The target is a HEPN domain-containing protein from Pseudomonadota: MADLEHASSLLRMAHKDFNALVGMQGNSLFVDEIFGFHVQQAVEKALKAWLCICGGDGYPMTHELARLFTLLENQGEEVEPFWSLVQYTMFAVQARYEEGVADMDEPIDRAAEIRNVLTLLTCVEKLMVSKPLA

The starting binder is a nanobody, numbered sequentially along its chain: QVQLVETGGGLVQPGGSLKLSCAASGSISDDASVGWYRQAPGKQRELVATMFVNGEIVSEDSVKGRFTISRDNAKNTVYLQMNSLKPEDTAVYYCNAIYPDVFVEDYWGQGTQVTVSS

Predicted structure:
């Protein structure tokens, strides 16, 4: 049974992370470790909301995006367009403790990732609106 | 395929106003996110404002309180009301719509130039 109230709460929180990404878009005072953290947070919340919409027994308490993607695939959901966002898992834990642990050779393309997160949020929001109340 | 055409740009003095329009050749469904982006010379294209499916609006901090995104689905049109314009708002403005079922293809118009100058 879908838990649309919990999904809605997760999406509202993901929107706050998205707002932070937009605020950092052109501001080099925010290092990529902080930007990447909010990408990871937005994506994690969106995928958890997606799992709530699918009506399973909930989701694991994890920051590993690959686990959440795999759970969605196991339920028949089309997540392939978003798989590149898995790379942001490392920002949830290691970036908070070690400078440079994010270990990307190049700066984050912030405009591209804002669009990727926006696309994911748009898809999950459509699923919310399309589901009948249980 | 959906085509997006931006109009309403032009030359305006600082403190002036413009209203940009974005007409879609196809239906803009209620479940699409719509947005405006801008690109100044030598810079990356940046999100200016977007409206989510649920009606929530996110805007870049520098335009908050000055720019308002809206949509009229009956006319397949998205708007950007731009008030209190500043020289740093000078850019080409692009409309975008993200359709959940067609997100693998990006639909961008050619843009409309906004120039804010004395």
């Amino acid at each position: 049974m879908a838990d649309l109230e919990h999904a809605s709460s997760l999406l509202r929180m993901a929107h706050k992370d998205f707002n932070a990404l937009v605020g950092m878009q052109g501001n080099s005072l925010f290092v990529d470790e902080i930007f990447g953290f909010h990408v990871q947070q937005a994506v994690e919340k969106a995928l958890k909301a997606w799992l709530c919409i699918c009506g399973g027994d909930g989701y694991p308490m994890t920051h590993e995006l690959a686990r959440l993607f795999t759970l969605l695939e196991n339920q028949g959901e089309e997540v392939e367009p978003f798989w590149s966002l898995v790379q942001y898992t490392m920002f949830a834990v290691q970036a908070r403790y070690e400078e440079g642990v994010a270990d990307m050779d190049e700066p984050i393309d912030r405009a591209a990732e804002i669009r990727n997160v926006l696309t994911l949020l748009t898809c999950v929001e459509k699923l919310m609106v399309s589901k009948p109340l249980a | 395929q959906v085509q997006l055409v931006e109009t309403g740009g032009g030359l305006v003095q600082p403190g002036g106003s413009l209203k940009l329009s974005c007409a879609a050749s196809g239906s803009i469904s209620d479940d699409a996110s719509v947005g405006w982006y801008r690109q100044a010379p030598g810079k990356q294209r940046e999100l200016v404002a977007t409206m989510f499916v649920n009606g929530e609006i996110v805007s870049e901090d520098s335009v908050k309180g000055r720019f308002t995104i809206s949509r009229d689905n009956a006319k397949n049109t998205v708007y950007l009301q731009m008030n209190s314009l500043k020289p740093e708002d000078t850019a080409v403005y692009y409309c975008n719509a993200i359709y959940p079922d067609v997100f693998v293809e990006d639909y961008w118009g050619q843009g409309t130039q906004v120039t804010v100058s004395s």

All structures and outcomes here are computed predictions, and none has been confirmed by experiment.

Predicted binding of the target improves after the binder edit Asn54 to Ser. In CDR2, the asparagine only grazes the target's His15 and Glu125, whereas the serine makes a backbone hydrogen bond with Glu125. The smaller residue may let the loop settle against the target helix. This variant becomes the parent sequence.

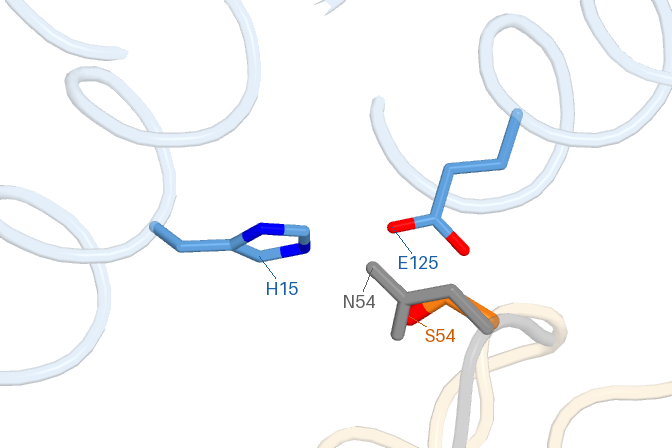
Binder Asn54 to Ser beside target His15 and Glu125, with the old side chain gray, the new one orange and target residues blue. Each close-up shows one of several predicted models, with close polar atoms joined by dashes; the description keeps to bonds found in a majority of the models.

If we introduce Phe52 to Leu and Val58 to Thr, both in CDR2, we see much looser predicted binding. In the parent sequence, Phe52 lies against the target's His15, Phe18, Leu118, Leu121 and Glu125, while Val58 covers target Phe18, Asn19 and Val22. The variant cannot be placed reliably. Smaller or more polar side chains may suit this largely nonpolar surface poorly, but the two effects cannot be separated.

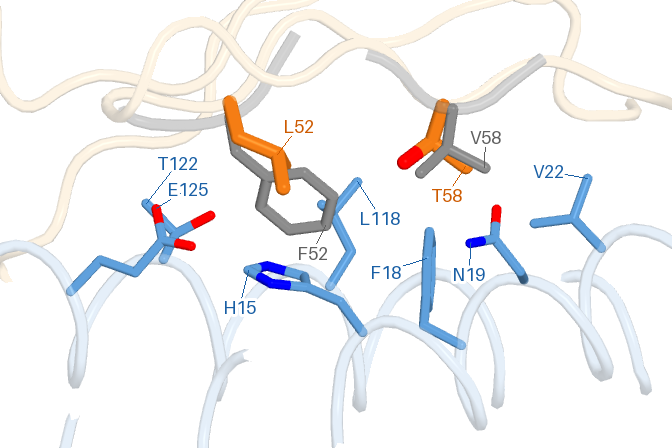
Phe52 to Leu and Val58 to Thr, overlaid on the parent pose near target Phe18, Val22 and Leu118.

With Phe52 to Arg, the modelled association seems to hold. Arginine rests against the target's His15 and hydrogen-bonds to it, giving up the ring's other contacts. Binder residues 53 and 54 lose their backbone bonds with target Glu125, and binder Leu47 leaves target Phe18. The binder's Thr50 now meets target Phe18 and Leu118, which may help compensate. The parent sequence keeps Phe52.

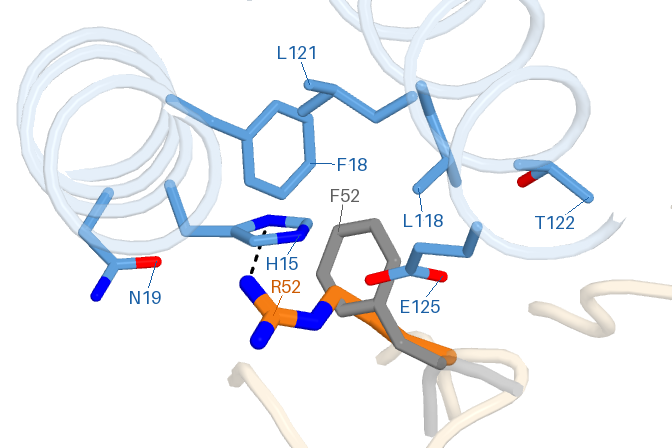
Phe52 to Arg among target His15, Phe18, Leu118 and Glu125.

Predicted binding deteriorates sharply after Phe52 to Leu together with Ser54 to Thr. The edits replace the ring beside target Phe18 and add a branch to the residue bonded to target Glu125. No dependable complex emerges to show which change matters.

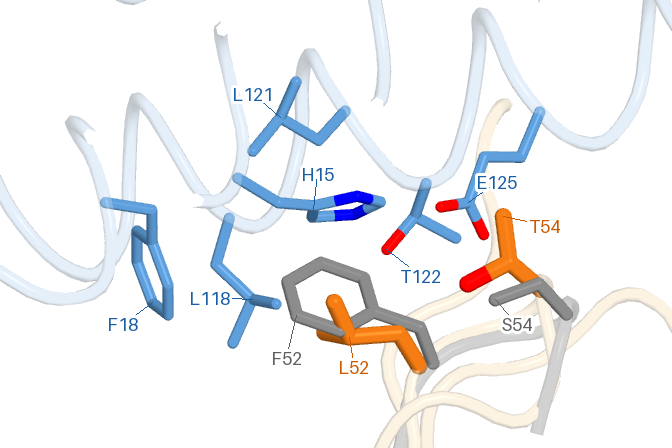
Phe52 to Leu and Ser54 to Thr, overlaid on the parent pose near target His15, Phe18 and Glu125.

If we introduce Thr50 to Ser and Val53 to His in CDR2, we can expect far looser binding. Thr50 lies at the fringe of target Phe18 and Leu118, and Val53 has a backbone hydrogen bond with target Glu125. A bulkier, polar histidine might disturb that bond, but the variant's placement is too uncertain to tell.

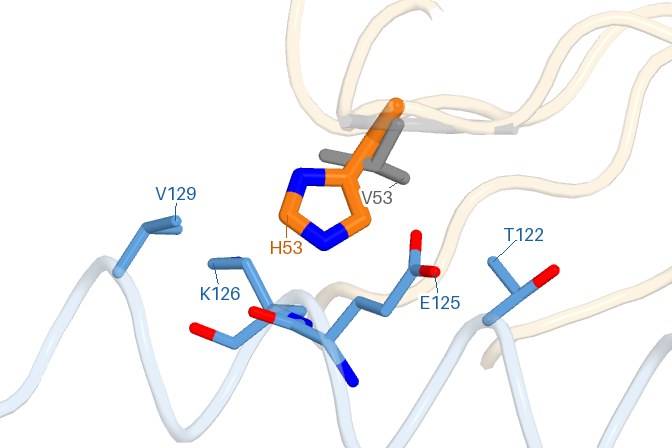
Val53 to His, overlaid on the parent pose near target Thr122, Glu125, Lys126 and Val129.

With Phe52 to Trp, the computed association appears about unchanged. The indole keeps contact with target His15, Phe18, Leu118 and Leu121, suggesting that the site accepts a larger ring. However, binder residues 52 to 54 let go of target Glu125, and binder Leu47 again leaves target Phe18. The edit is not carried forward.

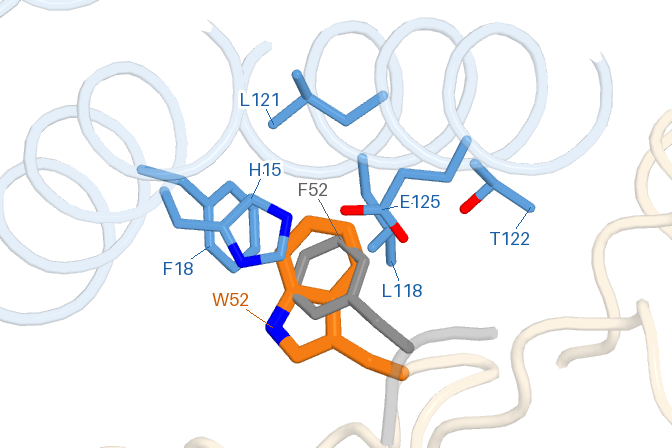
Phe52 to Trp among target His15, Phe18, Leu118 and Leu121.

Modelled binding deteriorates greatly after Ser33 to Leu in CDR1 and Val104 to Pro in CDR3. Ser33 sits against target Thr122 and hydrogen-bonds to it, while Val104 only brushes target Thr119 and Cys123. The variant has no trustworthy bound structure. Either the missing hydroxyl or proline's constraint on the backbone could be responsible.

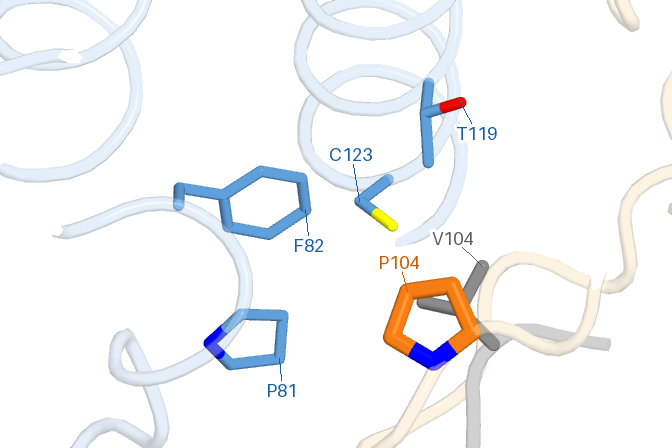
Val104 to Pro near target Pro81, Phe82, Thr119 and Cys123.

If we introduce Ser33 to Tyr alone, the prediction is much looser binding. No reliable arrangement of the complex is found. Tyrosine retains a hydroxyl but carries it on a long, rigid side chain, so it probably cannot reproduce serine's close fit against target Thr122.

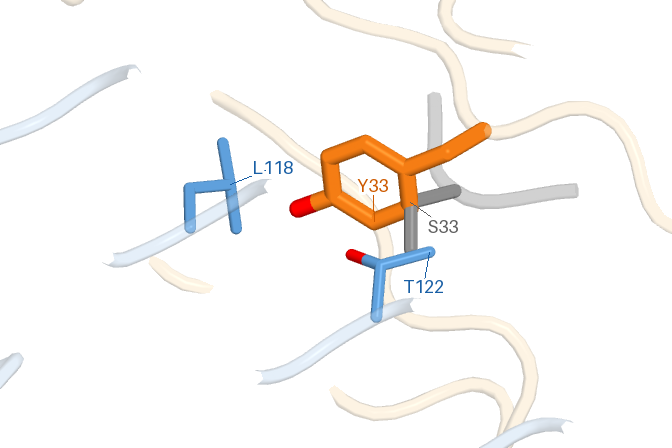
Ser33 to Tyr beside target Leu118 and Thr122.

With Phe52 to Leu and Val102 to Gln, the predicted association deteriorates severely. The new contacts cannot be read with confidence. Val102, in CDR3, hardly reaches target Glu78, whereas Phe52 is central to the interface. Every variant carrying Leu52 has fared badly, which casts suspicion on the leucine, although it is never tested alone.

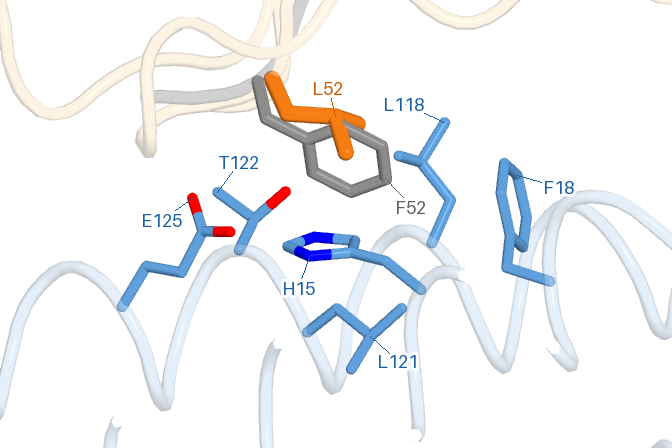
Phe52 to Leu, overlaid on the parent pose near target Phe18, Leu118 and Leu121.

Computed binding falls steeply after Phe52 to Lys and Asn96 to Gly. One edit puts a charge by the target's nonpolar patch, and the other removes the CDR3 side chain that hydrogen-bonds to target Arg115. No credible pose results. Since arginine is tolerated at binder position 52, positive charge alone is an unlikely explanation.

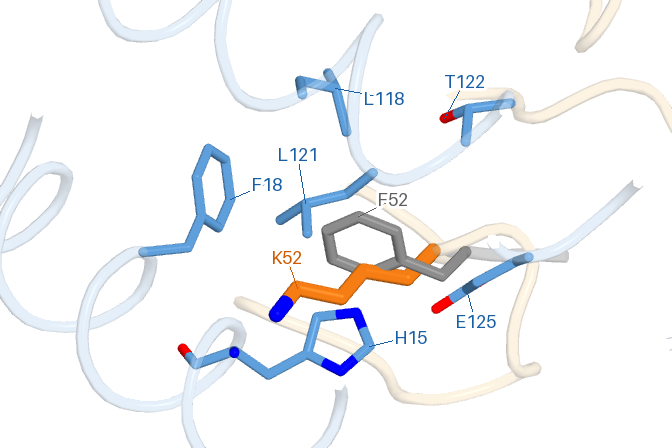
Phe52 to Lys, overlaid on the parent pose near target His15, Phe18 and Leu118.

If we introduce Ser33 to Leu and Ser59 to Thr, we see far weaker modelled binding. Leu33 touches target Leu118 and Thr122 but lacks serine's hydrogen bond, while CDR2 position 59 stays at the margin of target Val22. Binder Thr50 gains contact with target Leu118, but the binder loses the Leu47 contact with target Phe18 and the backbone bonds with target Glu125. Those losses also occur in tolerated variants, so bulk or the missing bond at position 33 is a likelier cause, though not an isolated one.

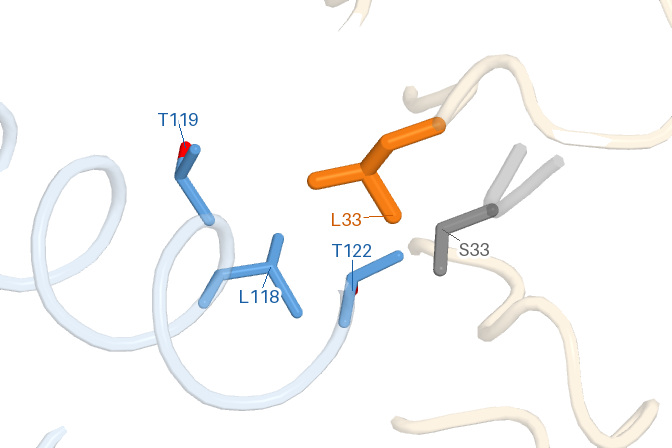
Ser33 to Leu beside target Leu118, Thr119 and Thr122.

With Phe52 to Gly, the association is predicted to weaken greatly. Of the ring's broad contact, only a faint approach to target Glu125 remains. The binder shifts, its Ser54 losing the bond with target Glu125 and its Glu56 the bond with target His15. A large side chain at position 52 appears to help hold CDR2 in place.

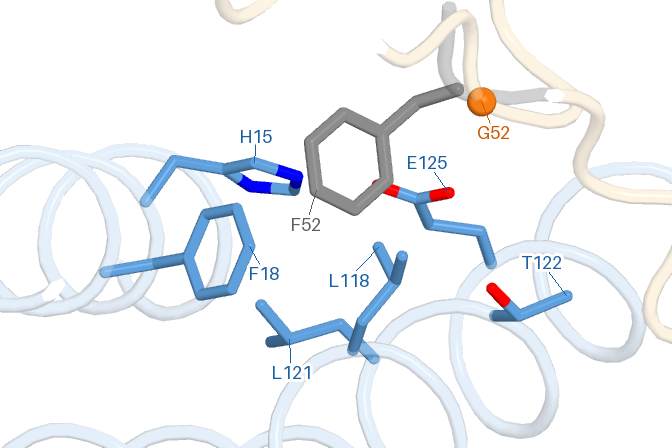
Phe52 to Gly among target His15, Phe18, Leu118 and Glu125.

Predicted binding deteriorates markedly after Phe52 to Tyr and Val102 to Phe. The edits add a hydroxyl at the nonpolar patch and bulk near target Glu78, and the binder has no convincing placement. Burying a hydroxyl can be costly, but the contacts do not explain this result.

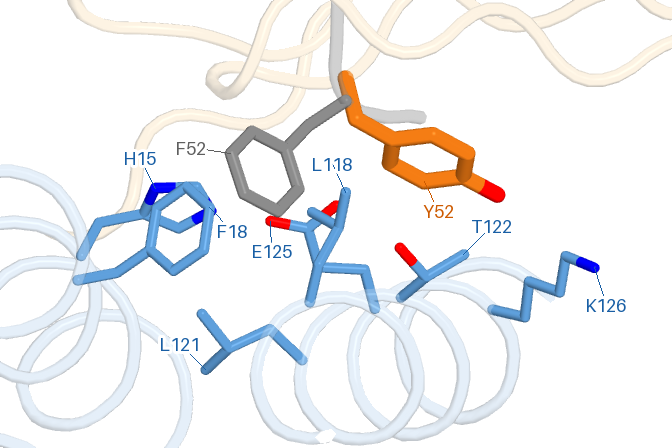
Phe52 to Tyr among target His15, Phe18, Leu121 and Glu125.

If we introduce Glu56 to Tyr in CDR2, we see much tighter predicted binding. Glutamate's hydrogen bond with target His15 gives way to packing by the tyrosine, and binder Ser54 gains a further hydrogen bond with target Glu125. An aromatic ring offers histidine a broad surface, and removing a negative charge may also ease the loop's approach to Glu125. Tyr56 joins Ser54 in the parent sequence.

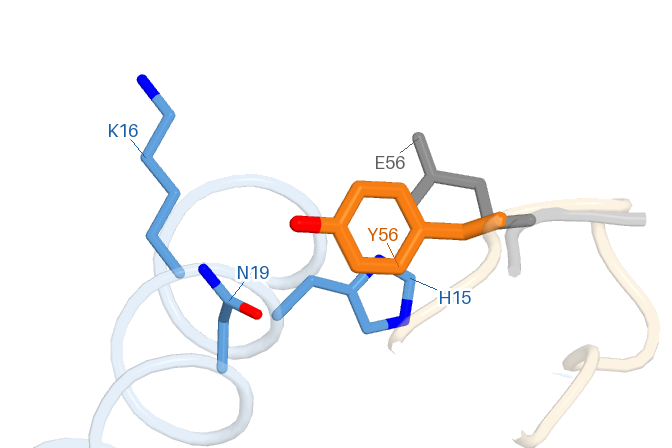
Glu56 to Tyr beside target His15, Lys16 and Asn19.

With Val53 to Ile and Val104 to Ile, the modelled association improves. Ile53 keeps the backbone bond with target Glu125 and now leans on target Thr122 and Lys126. In the current parent sequence Val104 rests on target Thr119, and Ile104 extends that contact to Pro81, Phe82 and Cys123. Each edit adds a carbon while preserving the branch near the backbone, plausibly filling spare room, although neither can be credited alone. Both enter the parent sequence.

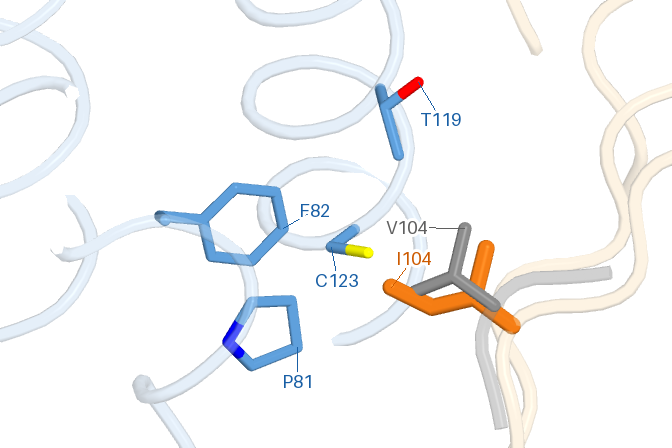
Val104 to Ile beside target Pro81, Phe82, Thr119 and Cys123.

Computed binding remains comparable after Ile53 to Leu. Leucine preserves the backbone bond and the contacts with target Thr122 and Lys126, and adds packing against Glu125, while binder Asp31 stops packing against target Lys126. These changes may offset each other. The parent sequence retains Ile53.

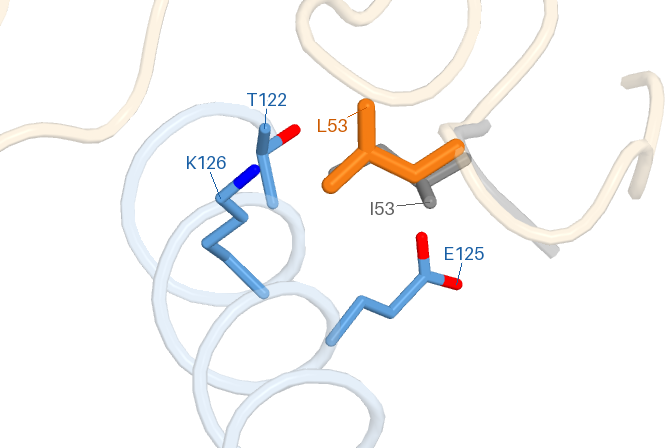
Ile53 to Leu beside target Thr122, Glu125 and Lys126.

The best design overall carries Val53 to Ile, Asn54 to Ser, Glu56 to Tyr and Val104 to Ile. Its interface is confidently modelled, and it is predicted to bind far better than the starting binder.

Its sequence is: QVQLVETGGGLVQPGGSLKLSCAASGSISDDASVGWYRQAPGKQRELVATMFISGYIVSEDSVKGRFTISRDNAKNTVYLQMNSLKPEDTAVYYCNAIYPDVFIEDYWGQGTQVTVSS

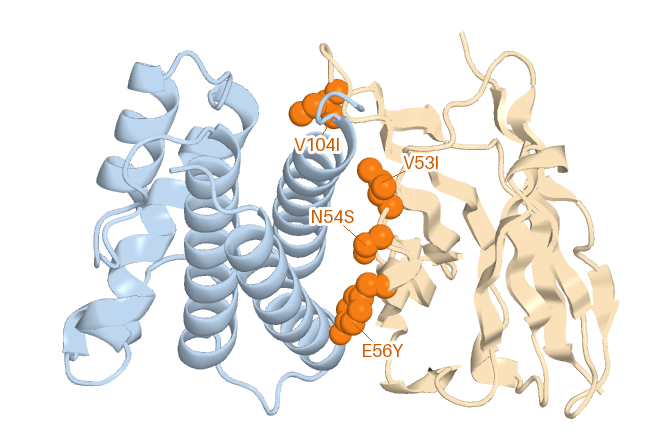
The whole final complex, with the target pale blue, the binder pale orange and the side chains that differ from the start as orange spheres.

Against this target, the predictions favor a large side chain at binder position 52, facing the helical surface around target His15, Phe18 and Leu118. Phe serves, and Trp and Arg do about as well. They also favor aromatic Tyr56 against target His15, small polar Ser54 bonded to target Glu125, and compact Ser33 bonded to target Thr122. Isoleucines at binder positions 53 and 104 help as a pair, with Leu comparable at 53.

The modelled interface also rests on binder residues never edited alone. Nonpolar Leu47 and Val58 cover target Phe18 and Val22, and Asp31 and Asp101 form salt bridges with target Lys126. The binder's Tyr37, Asn96, Asp106 and Trp108 surround target Arg115 with polar, acidic and aromatic groups.

The predictions argue against Gly at binder position 52 and bulky residues at 33. Leu, Lys and Tyr at 52, His at 53, Gly at 96 and Pro at 104 also warrant caution, although each fares badly only in the company of a second edit, having never been tried alone.